User: The target is Archease from Terriglobia: MFEVLEHTADIGLRAWGETKEALFENAAIGMVSLAVDIADVEPRIAYPIAASGTDLDSLLVNWLSEVLYYLDAQHVVLRKFHVEQITAQNIVGQAWGEPRDPARHRPKLIIKGVTYHQLRIAEQPESWCAEVFLDI

The starting design is a 70-residue minibinder: SRQEKEEEAILVQLRRYERFLAQLIREYEAAEGDRSASGAEIAELAEMIEDTIENLARLSRRLERVRAAA

Folding the sequences together gives this model.
């Protein structure tokens, strides 16, 4: 008699920015770089990207989850980001990338989701820092 | 709580994928009824439908795990 146990793993991403907007942009780039080699992605098509939330933590999680939605559902790899506005309830921006191309875009990690596990966002003297864990 | 936030984030994504699946099914049915649609276009829609179903299943299992850890 035997039983196969499910094992899940995660990976931590730390990102910085001079502003909250830059932090969110850099976190998105960092996360995508774990999933594909971003040097192989052309930032040639603009895509609108937005998310809502109730605090900065949920805004970051939902922002990064939107990026994964493009990758997983629409088969679009985003590699460049611009955050236009962050309010208490919303984040709005633009992203640039292209449809996934199996011949050019070498896959790396499969990212299953963005989690609240050990999530931390902190303002430092000259920067913003975030630590976020991704389910893989 | 962190668990409640995690559940809410998963539910938001489930709704996004459910809406996308509904759209893909409509597109697939329209392409099947259109004599000018290529077999390659129909096959691509079918692949995206299968991928979306897999993503929904993965999100549902993740939700179950988060709820069970309560």

Where does it sit?

Model: Two binder helices lie across the target's helical stretch from Asp57 to Gln74, the flanking loops, and the strand and loop from Lys112 to Leu119. The target offers acidic groups here (Asp55, Glu66, Asp72, Asp135) and aromatic rings (Tyr69, Tyr116). All structures and outcomes are computed predictions, not measurements.

User: Take each round of binder substitutions against the baseline, the best design so far. Characterise the binding outcome of R16E.

Model: Impaired binding is predicted, so the starting design stays. Binder Arg16 forms a salt bridge with target Glu66 and rests against target Tyr69. Glutamate probably repels Glu66, and the variant cannot be placed reliably.

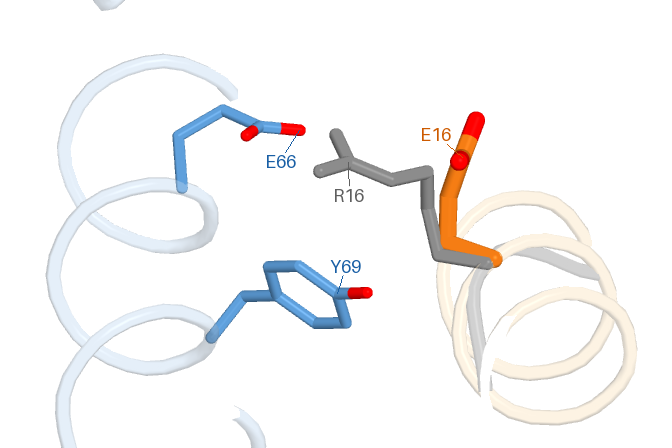
R16E overlaid on the earlier pose, with the old side chain gray, the new one orange, and target Glu66 and Tyr69 blue. Throughout, dashed lines are the polar contacts of just the one model drawn; only those that persist from model to model count as bonds in the text.

User: What's the verdict on K5V/R62V?

Model: Unfavourable, with weaker predicted binding. Binder Lys5 pairs with target Asp55, and binder Arg62 hydrogen-bonds to the backbone of target Val114. Valine side chains can do neither, and no dependable pose emerges, though either substitution could be responsible.

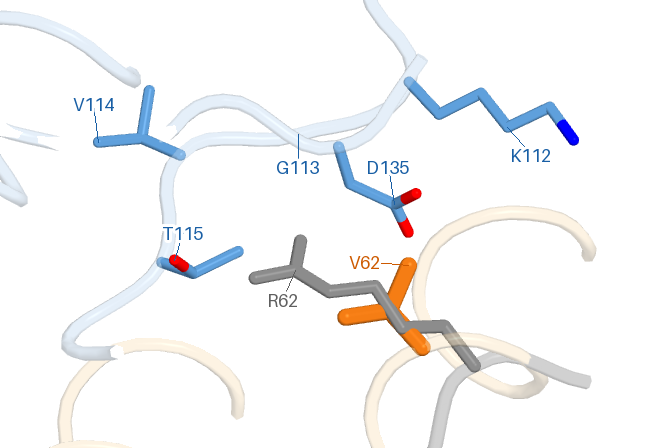
R62V beside target Lys112 to Thr115 and Asp135.

User: Tell me what F20V/N55D does to affinity for the target.

Model: It lowers predicted affinity and leaves the placement uncertain. Binder Phe20 lies against target Ala73 and Gln74, while binder Asn55 grazes target Asp72. Valine may lack the reach, and aspartate may repel that acid.

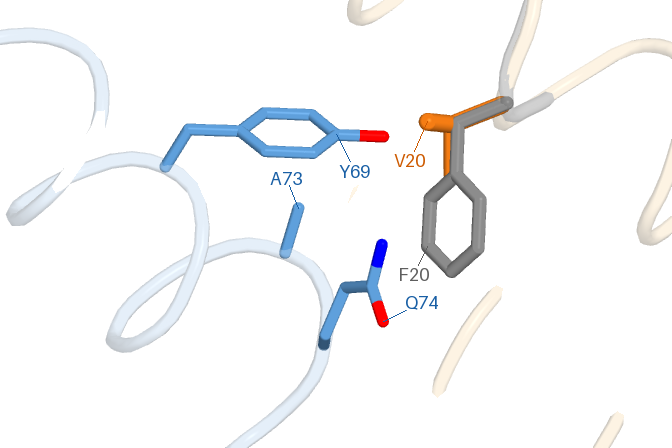
F20V overlaid on the earlier pose, near target Tyr69, Ala73 and Gln74.

User: Is A9S/F20K likely to be harmful to binding?

Model: No, it is predicted to help, and both substitutions enter the baseline. Binder Ser9, like alanine, only brushes target Val61, Asn62 and Tyr116. Binder Lys20 touches target Ala73 and Gln74 more lightly than phenylalanine, while binder Glu47 gains contact with target His75. These changes don't clearly explain the gain.

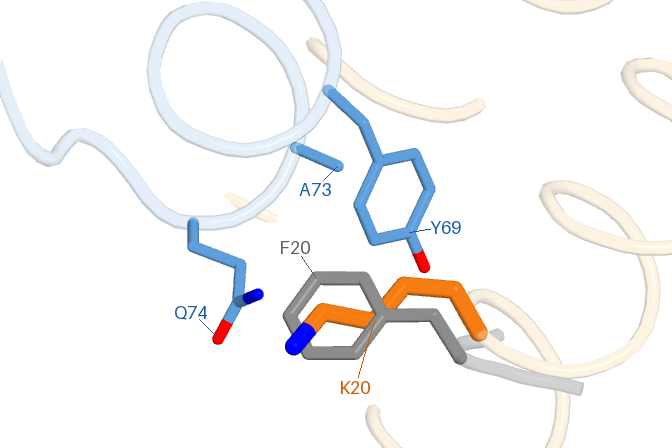
F20K beside target Tyr69, Ala73 and Gln74.

User: How is the thermodynamic favourability of binding affected by D51A?

Model: It is predicted to go down. Alanine cannot keep binder Asp51's hydrogen bond to target His75. Binder Glu47 and Met48 also lose their packing on target His75 and Gln74 respectively, suggesting that the bond steadies this patch.

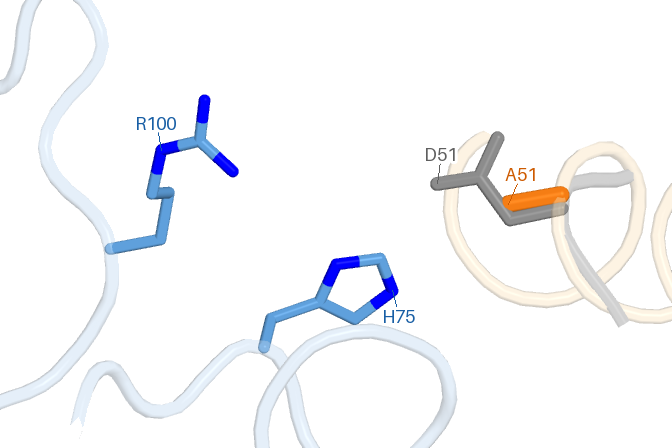
D51A beside target His75 and Arg100.

User: Is binding preserved, improved, or reduced following T52N?

Model: Greatly improved in the prediction, so T52N joins the baseline. Binder Thr52 has no consistent target contact, whereas asparagine nestles against target Ala73 and hydrogen-bonds to its backbone. The amide probably reaches a partner that threonine's hydroxyl cannot.

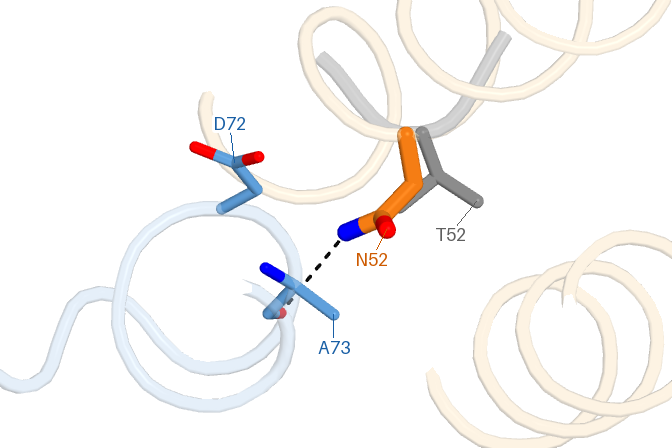
T52N beside target Asp72 and Ala73.

User: Characterise the binding outcome of E6R.

Model: Predicted binding is about unchanged, so the binder keeps Glu6. Arginine retains packing on target Tyr116 but not Thr115. Elsewhere, binder Gln13 gains a contact while binder Arg2 and Glu47 lose some, with no clear net effect.

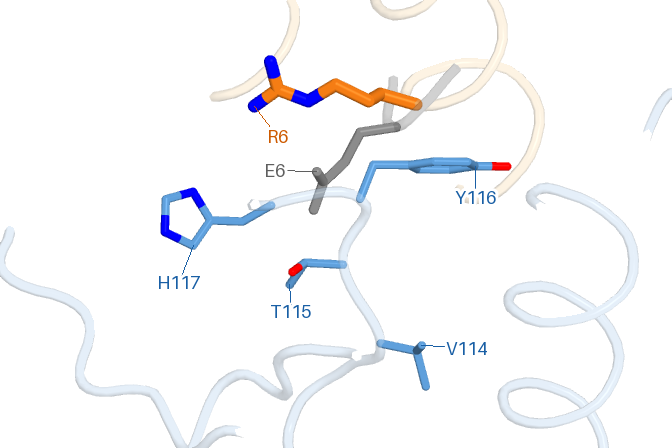
E6R beside target Val114 to His117.

User: What's the verdict on K20F/M48R?

Model: Neutral: predicted binding is similar, and neither is kept. Binder Phe20 adds packing on target Tyr69, but binder Arg48 only skims target Gln74 and His75, where methionine sits closely. The effects may cancel.

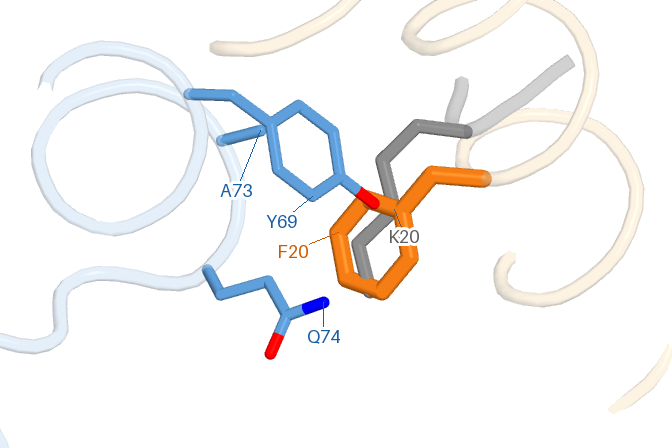
K20F beside target Tyr69, Ala73 and Gln74.

User: Tell me what N52I does to affinity.

Model: It sharply lowers predicted affinity. Isoleucine still touches target Ala73 but cannot hydrogen-bond to its backbone, and binder Asn55 loses its bond to the backbone of target Asp72. Packing alone appears insufficient here.

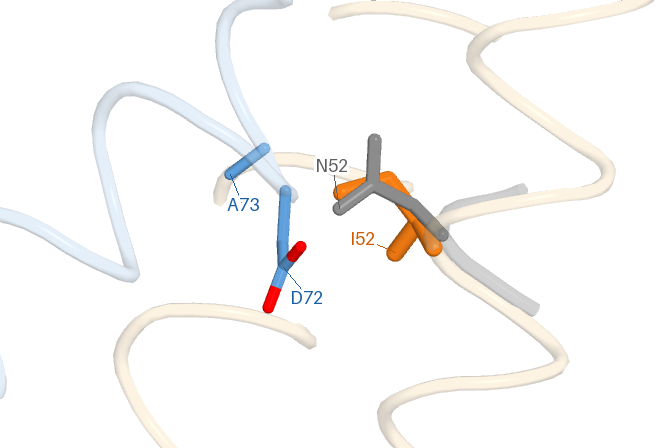
N52I beside target Asp72 and Ala73.

User: Is E47P/N55D/R62V likely to be harmful?

Model: Yes, binding is predicted to suffer severely, with no trustworthy pose. In the baseline, binder Glu47 pairs with target Arg100, binder Asn55 bonds to target Asp72's backbone, and binder Arg62 engages target Val114 and Asp135. Proline may distort the helix, aspartate may repel Asp72, and valine lacks arginine's reach and charge. Their shares cannot be separated.

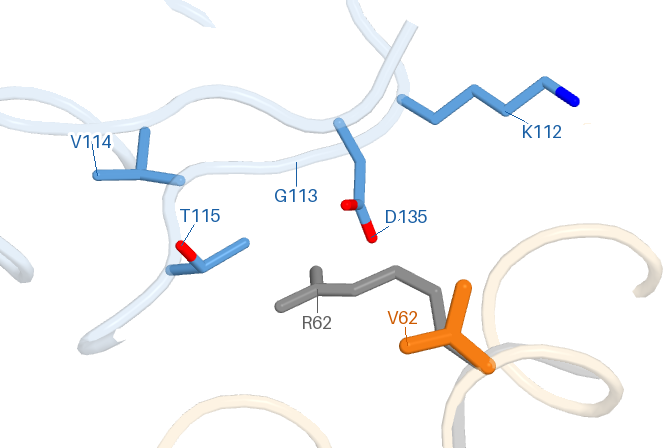
R62V overlaid on the earlier pose, near target Lys112 to Thr115 and Asp135.

User: How does Y17H/K20F/N52T affect the favourability of binding?

Model: It goes down in the prediction. Binder His17 keeps tyrosine's contact with target Tyr69 but not Asp72 or Ala73, while binder Phe20 adds packing on that same target ring. Binder Thr52 gives up the backbone bond to target Ala73, a likely contributor given the effect of T52N alone.

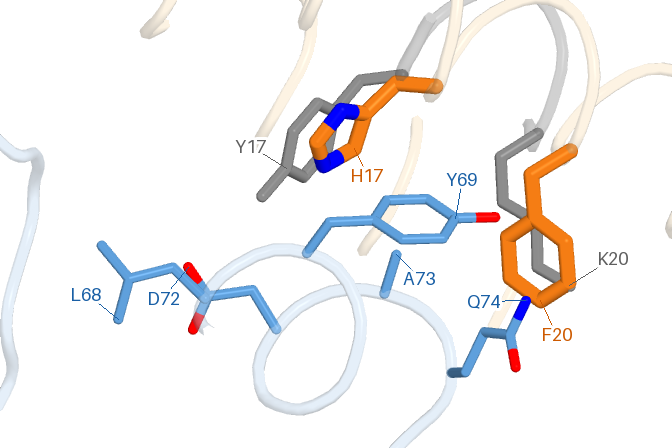
Y17H and K20F beside target Leu68, Tyr69 and Asp72 to Gln74.

User: Is binding preserved, improved, or reduced following K5W?

Model: Reduced, as modelled. Tryptophan still leans on target Tyr116 but forfeits binder Lys5's salt bridge with target Asp55. Extra bulk apparently cannot replace the charge.

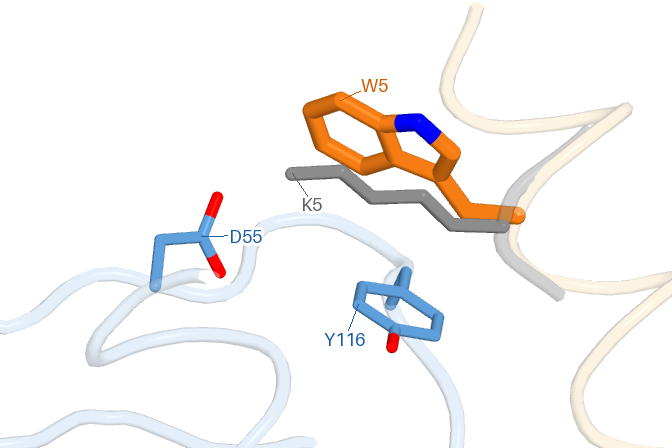
K5W beside target Asp55 and Tyr116.

User: Characterise the binding outcome of R16K.

Model: Improved binding is predicted, and R16K is carried forward. Both side chains pair with target Glu66 and lie against target Tyr69, so the contacts don't explain lysine's advantage.

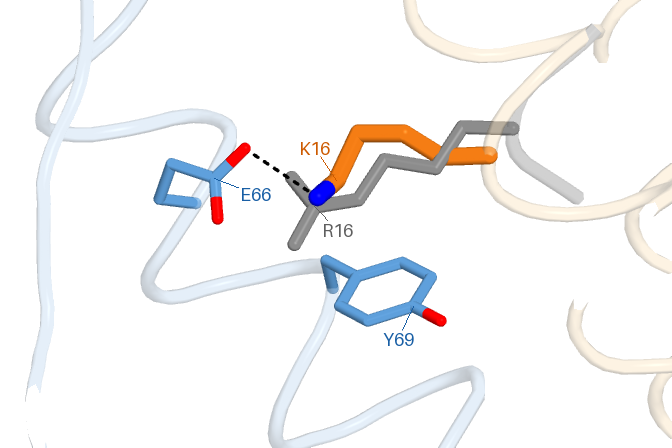
R16K beside target Glu66 and Tyr69.

User: What's the verdict on R2P/Y17E?

Model: Very unfavourable, with much weaker predicted binding. Binder Arg2 pairs with target Asp57 and bonds to the target backbone at Tyr116 and Leu119, while binder Tyr17 covers target Tyr69, Asp72 and Ala73. Neither replacement holds a contact, and the pose changes. Proline cannot donate those bonds, and glutamate may repel Asp72.

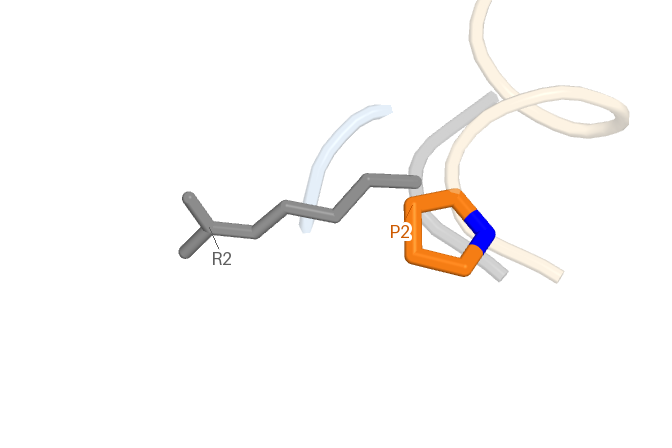
R2P with the old binder overlaid on the new pose, and no target residue close enough to draw.

User: Tell me what K5R/K16H/K20R does to affinity.

Model: It leaves predicted affinity about unchanged, so the baseline stands. The binder sits differently: its position 5 switches from target Asp55 to Asp57, and its His16 trades the salt bridge with target Glu66 for a hydrogen bond to target Asp72. Binder Arg20 bonds to that aspartate's backbone. The new contacts may offset those lost.

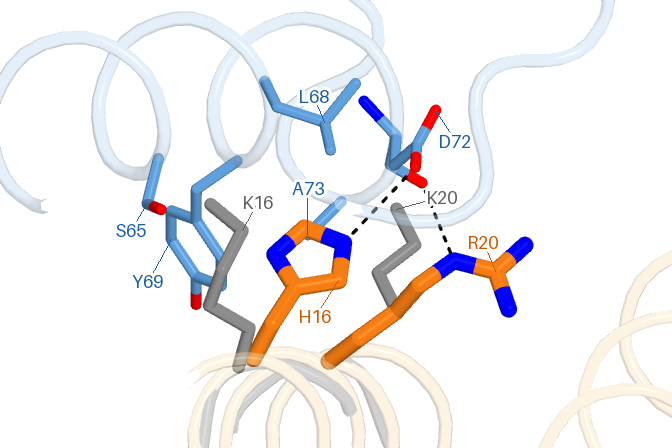
K16H and K20R with the old binder overlaid on the new pose, near target Leu68, Tyr69, Asp72 and Ala73.

User: Is E6D/Y17I likely to be harmful?

Model: Yes, much weaker binding is expected, and the binder finds no convincing placement. Aspartate may fall short of target Thr115 and Tyr116, which binder Glu6 touches. Branched isoleucine may not span target Tyr69, Asp72 and Ala73 as binder Tyr17 does.

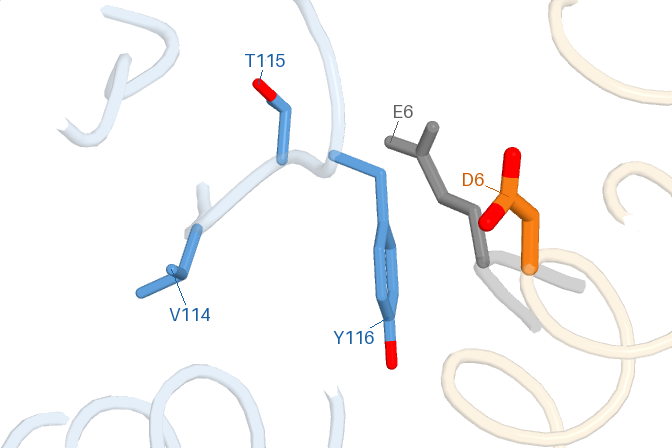
E6D overlaid on the earlier pose, near target Val114, Thr115 and Tyr116.

User: How is the favourability of binding affected by Y17R/L59Y/S60T?

Model: It is predicted to go up, and all three enter the baseline. Binder Arg17 keeps the packing on target Tyr69 and adds a salt bridge with target Asp72. Binder Tyr59 grazes target Leu68, Lys112 and Gly113, where leucine makes no lasting contact, and binder position 60 stays unengaged. Binder Ser9 and Gln13 gain hydrogen bonds to target Tyr116 and Glu66 respectively. The salt bridge plausibly helps, but no substitution is isolated.

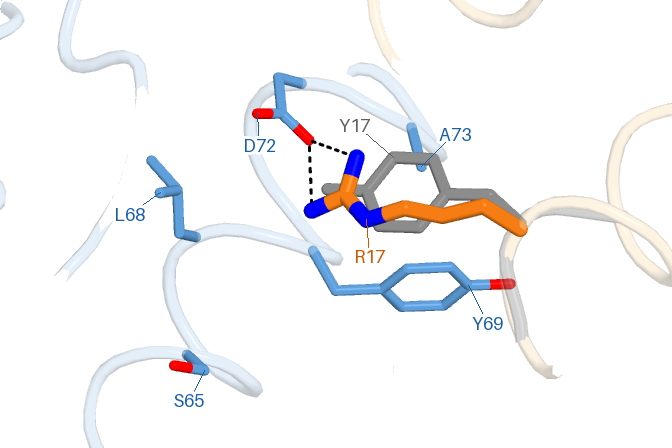
Y17R beside target Ser65, Leu68, Tyr69, Asp72 and Ala73.

User: Is binding preserved, improved, or reduced following R2W/K5L/D51Y?

Model: Greatly reduced in the prediction, with the pose left in doubt. The binder gives up Arg2, which bonds to the target backbone at Tyr116 and Leu119, along with its Lys5 and Asp51, partners of target Asp55 and His75. The more hydrophobic replacements probably cannot reproduce these polar links.

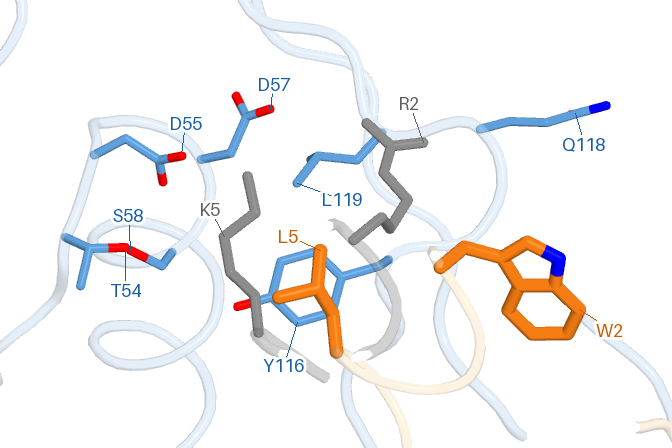
R2W and K5L beside target Asp55, Asp57, Tyr116 and Leu119.

User: Characterise the binding outcome of K5R/K16R/R17G.

Model: Severely impaired binding is predicted, without a reliable pose. Glycine removes binder Arg17's grip on target Tyr69 and Asp72 and may loosen the helix. The other substitutions keep their charges for target Asp55 and Glu66, but K16R undoes an earlier gain, so glycine may not be the only cause.

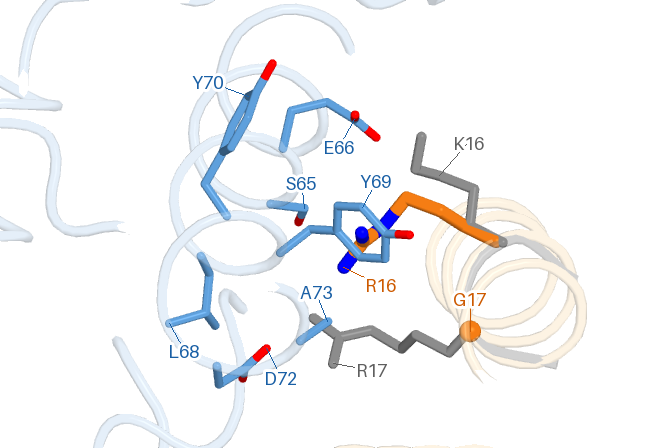
K16R and R17G overlaid on the earlier pose, near target Glu66, Tyr69 and Asp72.

User: Which design comes out best?

Model: The one carrying A9S/R16K/Y17R/F20K/T52N/L59Y/S60T, confidently placed and predicted to bind far better than the start: SRQEKEEESILVQLRKRERKLAQLIREYEAAEGDRSASGAEIAELAEMIEDNIENLARYTRRLERVRAAA

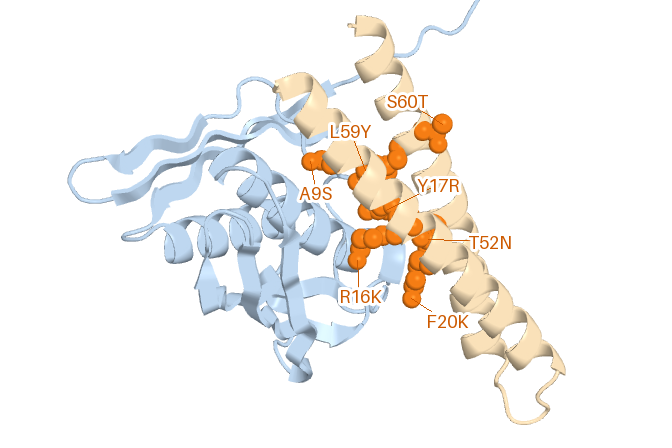
The final complex, with the target pale blue, the binder pale orange, and side chains that differ from the start as orange spheres.

User: What does this target want from a binder?

Model: On the first helix, the predictions favour long, positive side chains that both pack and make polar links. Binder Lys5, Lys16 and Arg17 pair with target Asp55, Glu66 and Asp72 respectively while lying against target Tyr116 or Tyr69. Binder Arg2 holds the target backbone at Tyr116 and Leu119.

On the second helix, they favour well-placed hydrogen bonds. The clearest case is binder Asn52 with target Ala73's backbone, followed by binder Asp51 with target His75. Binder Asn55, Arg58 and Arg62 add backbone bonds, and the two arginines also pair with target Asp72 and Asp135.

Binder positions 6 and 20 appear more tolerant. The predictions argue against an acid at binder position 16, tryptophan at 5, alanine at 51, and isoleucine or threonine at 52. Aspartate at 55, valine at 62, replacing Arg2, and glutamate, isoleucine or glycine at 17 also look risky, though that evidence comes only from combined substitutions.